# Mutating a minibinder against peptide methionine sulfoxide reductase

Target, peptide methionine sulfoxide reductase from Alphaproteobacteria (possibly a single domain): MNAFLDALDRLPVGYSEGLYRGTRWAVTLSASSDERRRWLWGEELGGAGRVSFNLYMLESGPALRPCEMPAEDVVAFVLGYEPEDAQPAEAVR

Starting minibinder, 68 residues: NRIAELAREVKAVGEDPSRLRAVVDLLLPLSRKEAHEVFDKAEESFDDEGQFMRVVAAIWKGLHEARQ

In silico complex, binder last:
Amino acid sequence: MNAFLDALDRLPVGYSEGLYRGTRWAVTLSASSDERRRWLWGEELGGAGRVSFNLYMLESGPALRPCEMPAEDVVAFVLGYEPEDAQPAEAVR
Amino acid sequence: NRIAELAREVKAVGEDPSRLRAVVDLLLPLSRKEAHEVFDKAEESFDDEGQFMRVVAAIWKGLHEARQ
């Protein structure tokens, strides 16, 4: 969980493009206004790959909720996705 | 109110993708927090979470491109 959260925190908020396991992906990272829910939508450019999940910040701690896919696939994606134009935190503002 | 007006515009992109550019322009002045508020409100009117995420992803892409 900690490595996953650390990697997620380094991703650009909003839209980015990058590489995952040698293929190009478009990724959107967004959140609810109270930040209790963050979500990611990713799609493989030129392919059929998809990644989607919600992350809830519960009183009991963070809870990962994949959208119709295995949690291990979500974790692997977030750990391995490399944005091509890593941006400073203010780039999306 | 303004959040609800903008949320209706976001939903309209799902029904008519040609609205994307106009809606991106309407959202450009918003802070990230304000954009999240608009998206929260818009989500109430989508009946498919995947459609909602794709629409919002397209809007974030448009915002990113406009700020380049």

The site lay across target strands carrying Y15, T28 to A31, R37, W39 and W41, with loops contributing V13, G14, S32, S33 and A91 to R93. The starting binder met it with two helices. Helix 3 ran past target V13, A31 to S33 and R37, while helix 4 covered T28, S30 and the aromatic side chains of Y15, W39 and W41.

All structures and outcomes here were computed, and statements about binding describe the quality of a predicted interface, untested by experiment. Each mutant was made from the best design so far, called the baseline, and compared with it.

## H36N/R54Q

Predicted affinity decreased with H36N/R54Q. In the starting binder, H36 on helix 3 rested against target A31 and S33, and R54 on helix 4 lay against target W41. The smaller N36 only grazed A31, Q54 hardly reached W41, and binder E37 lost its packing on target S33. Thinner contact along both helices probably explained the decrease, though the two mutations could not be separated.

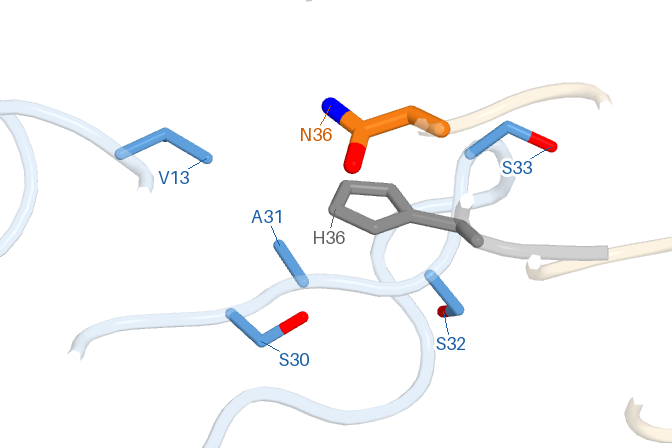
H36N near target V13 and S30 to S33, with the old side chain in gray, the new one in orange and target residues in blue. In every panel, a dashed line is a polar contact in that particular model; only those that persist from model to model count as bonds in the text.

## A57E/K61P

The A57E/K61P mutant was a far poorer predicted binder. Both positions were on helix 4, where A57 had contacted target T28 and K61 had contacted target Y15, and the mutant could not be placed reliably on the target. Proline lacks a backbone amide hydrogen and tends to disrupt helices, while glutamate brought a charge where there had been only a methyl group. Either could have been responsible.

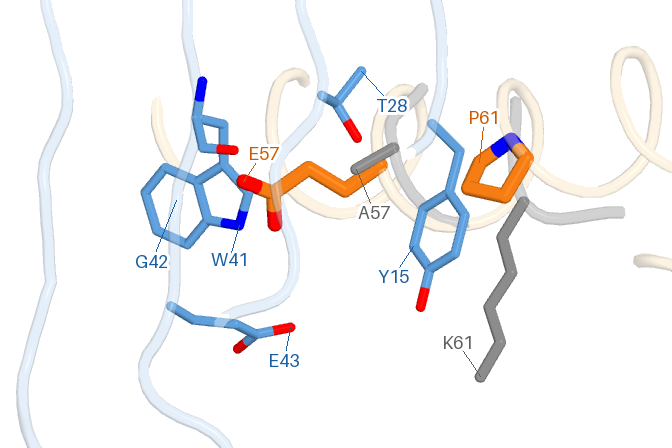
A57E/K61P laid onto the baseline's pose, with target Y15, T28 and W41.

## K33R/F39I/R54E

Predicted affinity was much lower for K33R/F39I/R54E, and no dependable binding mode emerged. On helix 3, K33 had made no lasting target contact and F39 had only brushed target S30. Isoleucine at 39 may have disturbed the binder's own packing, or the charge reversal at 54 may have spoiled the contact with target W41. No single cause was isolated.

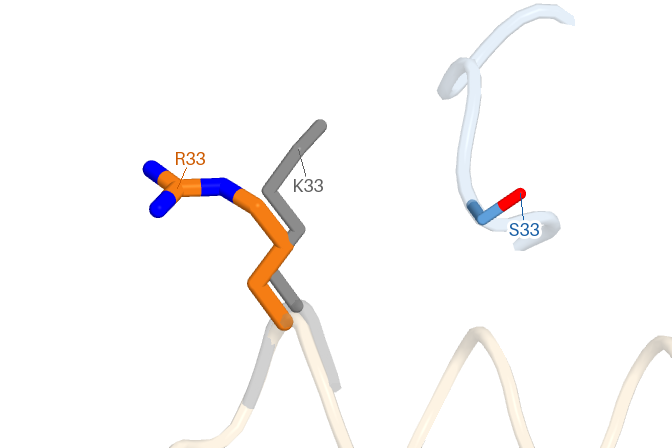
K33R superimposed on the baseline's pose, beside target S33.

## D40I/R54K

D40I/R54K was predicted to bind more weakly, and its position on the target was uncertain. D40 on helix 3 had packed against target S32 and S33 and hydrogen bonded to both the backbone and side chain of S33. An isoleucine side chain cannot make such bonds. Their loss was a plausible cause, although the milder swap of arginine for lysine beside target W41 may also have contributed.

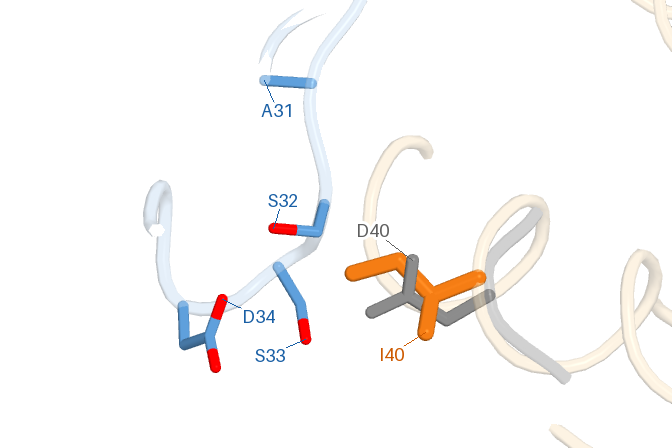
D40I laid onto the baseline's pose, with target A31, S32, S33 and D34.

## M53K/A57K

Predicted affinity increased with M53K/A57K, and this helix 4 pair became the baseline. K53 kept the packing that methionine had made on target W39 and added a hydrogen bond to target N54. K57 still contacted target T28 but also reached W41, which alanine had not. Lysine's long hydrocarbon stem can lie along an aromatic ring while its amine remains free for polar partners, which may have helped at either position.

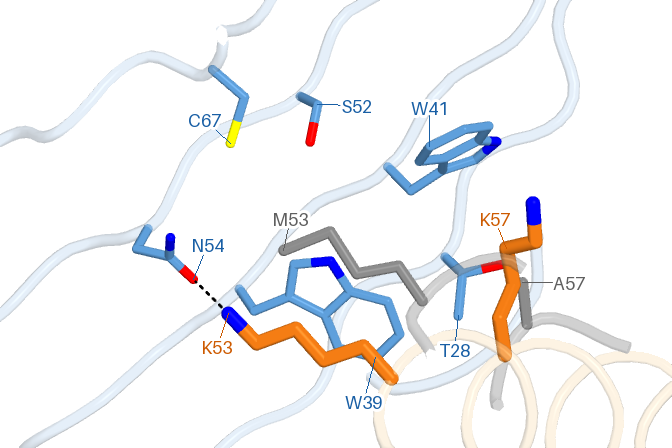
M53K/A57K among target T28, W39, W41 and N54.

## H36L/K53L/W60Y

The triple mutant H36L/K53L/W60Y was a better predicted binder, and all three mutations were carried forward. On helix 3, L36 packed against target S33, where histidine had also covered A31. On helix 4, L53 stayed on target W39 but gave up the hydrogen bond to N54. Y60 packed against target G14, T28 and S30, without tryptophan's contact with V13 or its hydrogen bond to S30.

These changes were mostly losses and did not explain the gain. Leucine's strong preference for helices may have played a part, but this mutant alone could not assign credit.

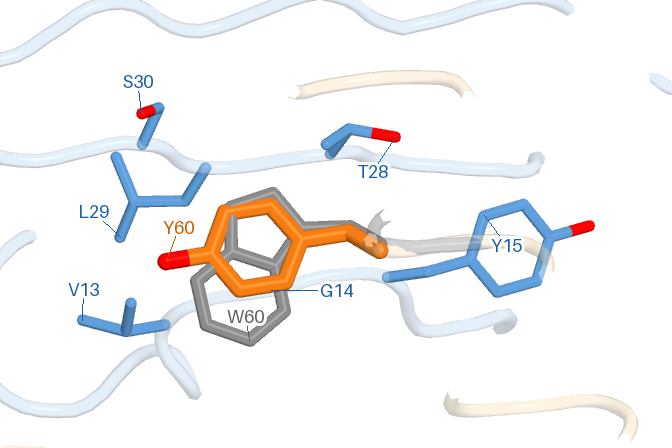
W60Y with target V13, G14, T28 and S30.

## H64L

H64L lowered predicted affinity sharply. Leucine at this helix 4 position still packed against target Y15, as histidine had, but the binder shifted on the target, and its Y60 gained a hydrogen bond to target S30. The flat, polar histidine ring may have set the helix against the tyrosine in a way that a branched aliphatic side chain could not. The added bond evidently did not compensate.

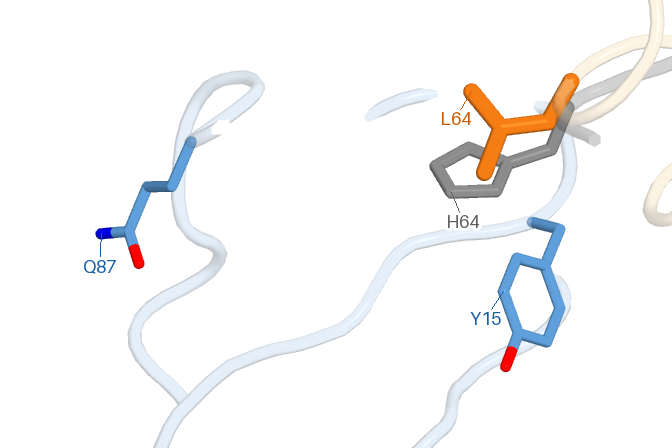
H64L beside target Y15 and Q87.

## K57E

With K57E, the design was predicted to bind far more weakly. Glutamate preserved the packing of helix 4 on target T28 and W41 and even added a hydrogen bond to W41, so the contacts did not account for the drop. Charge offered one possible reason, since the electron-rich face of tryptophan generally suits a cation better than a carboxylate. The earlier A57E/K61P result was consistent with that reading.

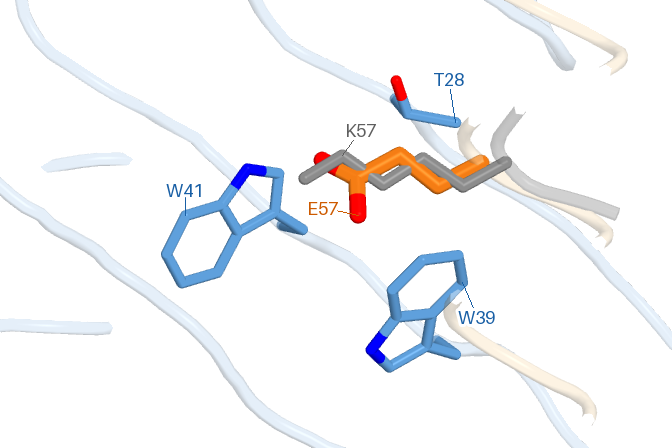
K57E with target T28, W39 and W41.

## Y60W

Y60W produced a large increase in predicted affinity and became the baseline. Tyrosine had lain against target G14, T28 and S30. The restored tryptophan on helix 4 kept G14 and T28, extended to target V13 and V92, and hydrogen bonded to S30. Its larger ring probably made better use of the space over G14, which has no side chain, while still offering a hydrogen bond donor.

This reversal also clarified H36L/K53L/W60Y. The two leucine mutations, taken together, had apparently improved the design in spite of the tyrosine.

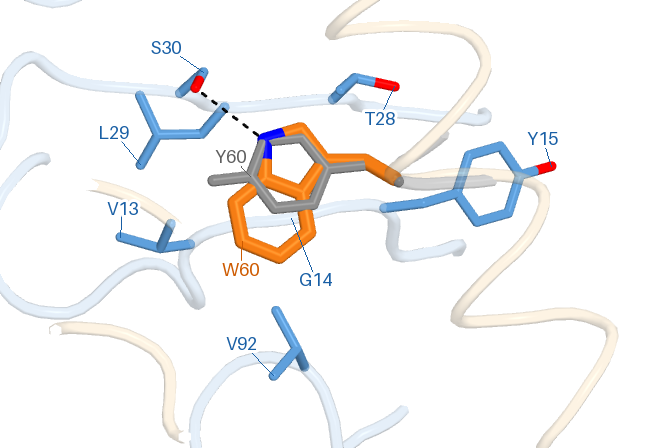
Y60W among target V13, G14, T28, S30 and V92.

## E49R/L53V

E49R/L53V was a poorer predicted binder. On helix 4, E49 had only skimmed target W39, whereas R49 placed a positive charge near target R37. L53 had by now spanned target W39 and W41, but V53 held only W41, and the binder's pose moved. Charge repulsion and the shorter reach of valine were both reasonable explanations.

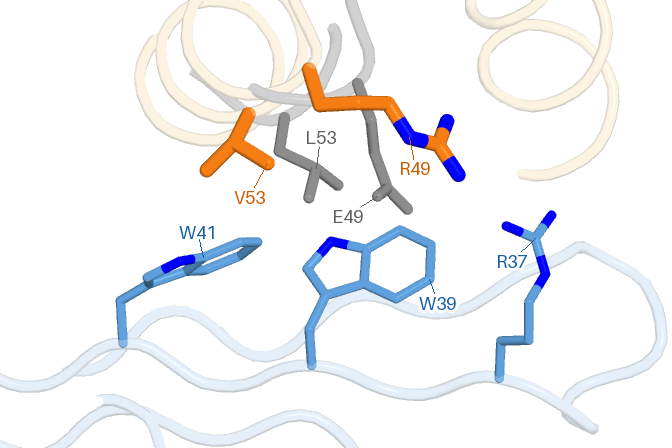
E49R/L53V with target R37, W39 and W41.

## E37K/L53V

Predicted affinity also decreased for E37K/L53V. Binder position 37, on helix 3, made only glancing contact with target S33 as either residue. This time V53 contacted both target W39 and W41, and binder L36 gained packing on target V13, so no lost contact explained the result. Both mutants containing V53 had fared worse, hinting that the smaller, less helix-friendly valine was a liability, but it was never tested alone.

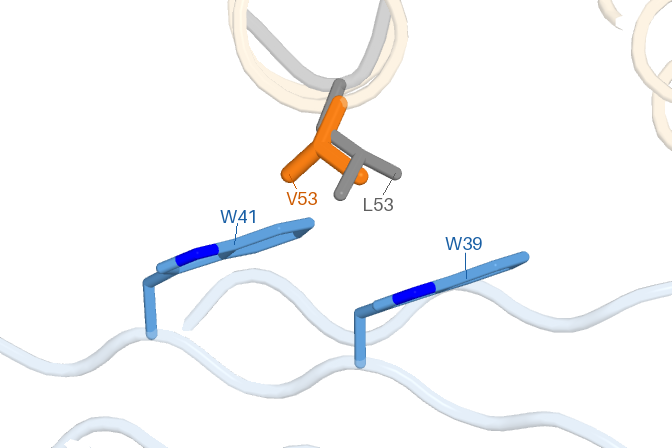
L53V beside target W39 and W41.

## P29E

P29E left predicted affinity about the same, and the baseline was kept. P29, in a binder loop, had formed a backbone hydrogen bond to target R93, whereas E29 made no persistent contact. R93 was the last residue of the target chain, and a bond to such a potentially mobile end may have been worth little.

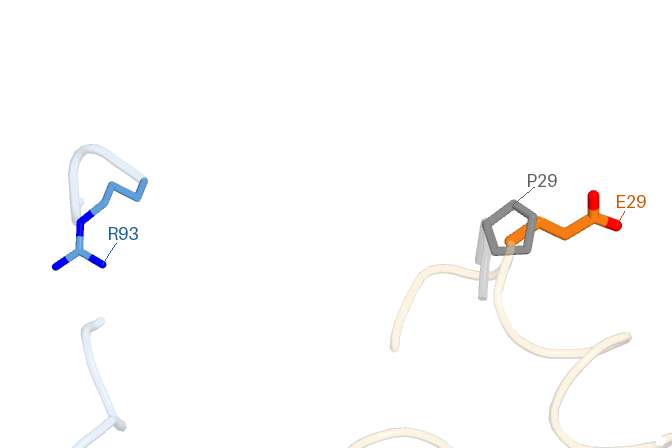
P29E near target R93.

## P29E/R32D

The P29E/R32D mutant was predicted to bind about as tightly as the baseline and was not adopted. The bond to target R93 disappeared again. On helix 3, R32 had packed against target V13, which the shorter aspartate scarcely reached, while binder L36 picked up contact with V13. That contact may have compensated, or position 32 may simply have contributed little.

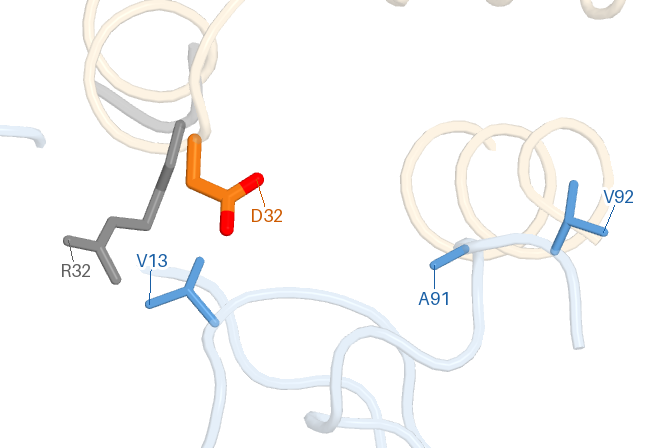
R32D with target V13, A91 and V92.

## S31T

Predicted affinity was essentially unchanged by S31T, so serine stayed. This binder loop residue had lightly touched target A91 and V92, and threonine made no stable contact. Binder L36 again gained packing on target V13. An extra methyl group at the rim of the interface appeared to matter little.

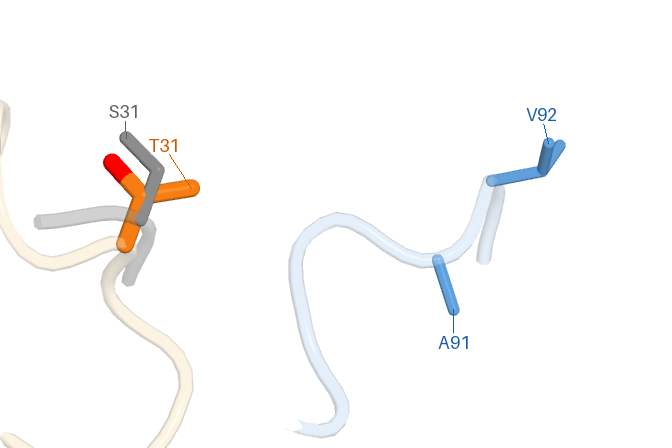
S31T beside target A91 and V92.

## K61E

K61E made the design a much poorer predicted binder. K61 on helix 4 had lain against target Y15, and with glutamate there was no longer a reliable pose. The shorter, negative side chain probably suited the tyrosine ring less well and may have been repelled by nearby target E43. Both replacements tried at 61 thus accompanied large losses, and this one did so without a proline.

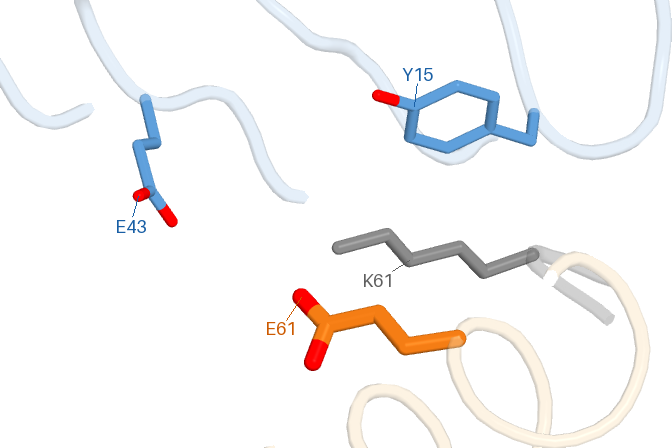
K61E with target Y15 and E43.

## L27F

L27F had no appreciable effect on predicted affinity and was not retained. Neither leucine nor phenylalanine at this helix 2 position made sustained contact with the target. The binder seemed to accommodate the larger ring without consequence for the interface.

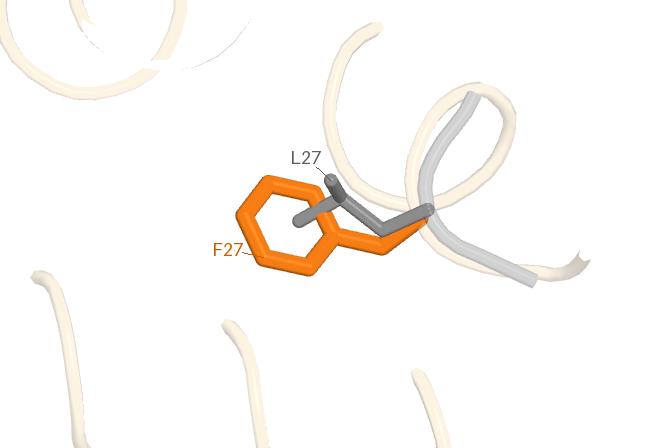
L27F, with no target residue close enough to be drawn.

## The final design: H36L/M53L/A57K

The best design overall was the baseline established by Y60W: NRIAELAREVKAVGEDPSRLRAVVDLLLPLSRKEALEVFDKAEESFDDEGQFLRVVKAIWKGLHEARQ

It differed from the start by H36L/M53L/A57K, since position 53 had passed through lysine and position 60 had returned to tryptophan. Its predicted affinity was far higher than that of the starting binder, and its interface was modelled with confidence.

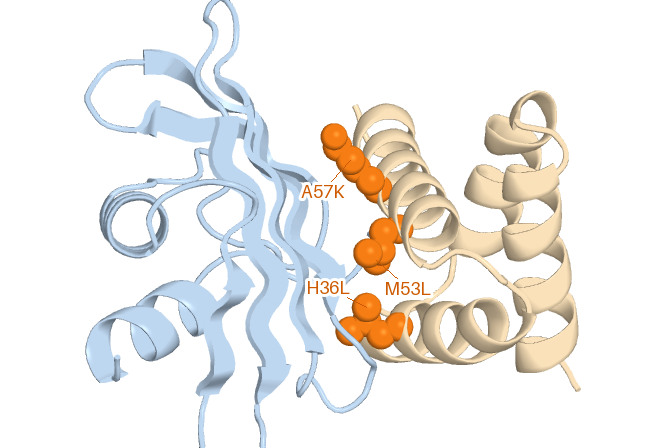
The final complex, with the target in pale blue, the binder in pale orange and the side chains changed by H36L/M53L/A57K as orange spheres.

## What the target wanted from a binder

The predictions favored an interface carried by helix 4. The clearest evidence came from single mutations, which supported tryptophan at 60 over target G14, T28 and S30, lysine at 57 against target T28 and W41, and both K61 and H64 against target Y15. Leucine at 53, across target W39 and W41, and leucine at 36, against target A31 and S33, were favored as a pair.

Helix 3 added polar contacts, with D40 hydrogen bonding to target S33 and binder E43 forming a salt bridge with target R37. On helix 4, L63 packed against target V92, and R67 bonded to the backbone of V92 and R93. None of these positions was tested alone. Binder positions 27, 29, 31 and 32 tolerated the substitutions tried.

The predictions most clearly disfavored glutamate at 57 or 61, leucine at 64 and tyrosine in place of W60. Combined mutants gave less certain warnings against proline at 61, valine at 53, isoleucine at 40, arginine at 49 near target R37, and replacing binder R54. Overall, they favored long hydrophobic or positive side chains along the target's aromatic rings, histidine beside target Y15, a broad ring over target G14 and a polar partner for the target's serine loop.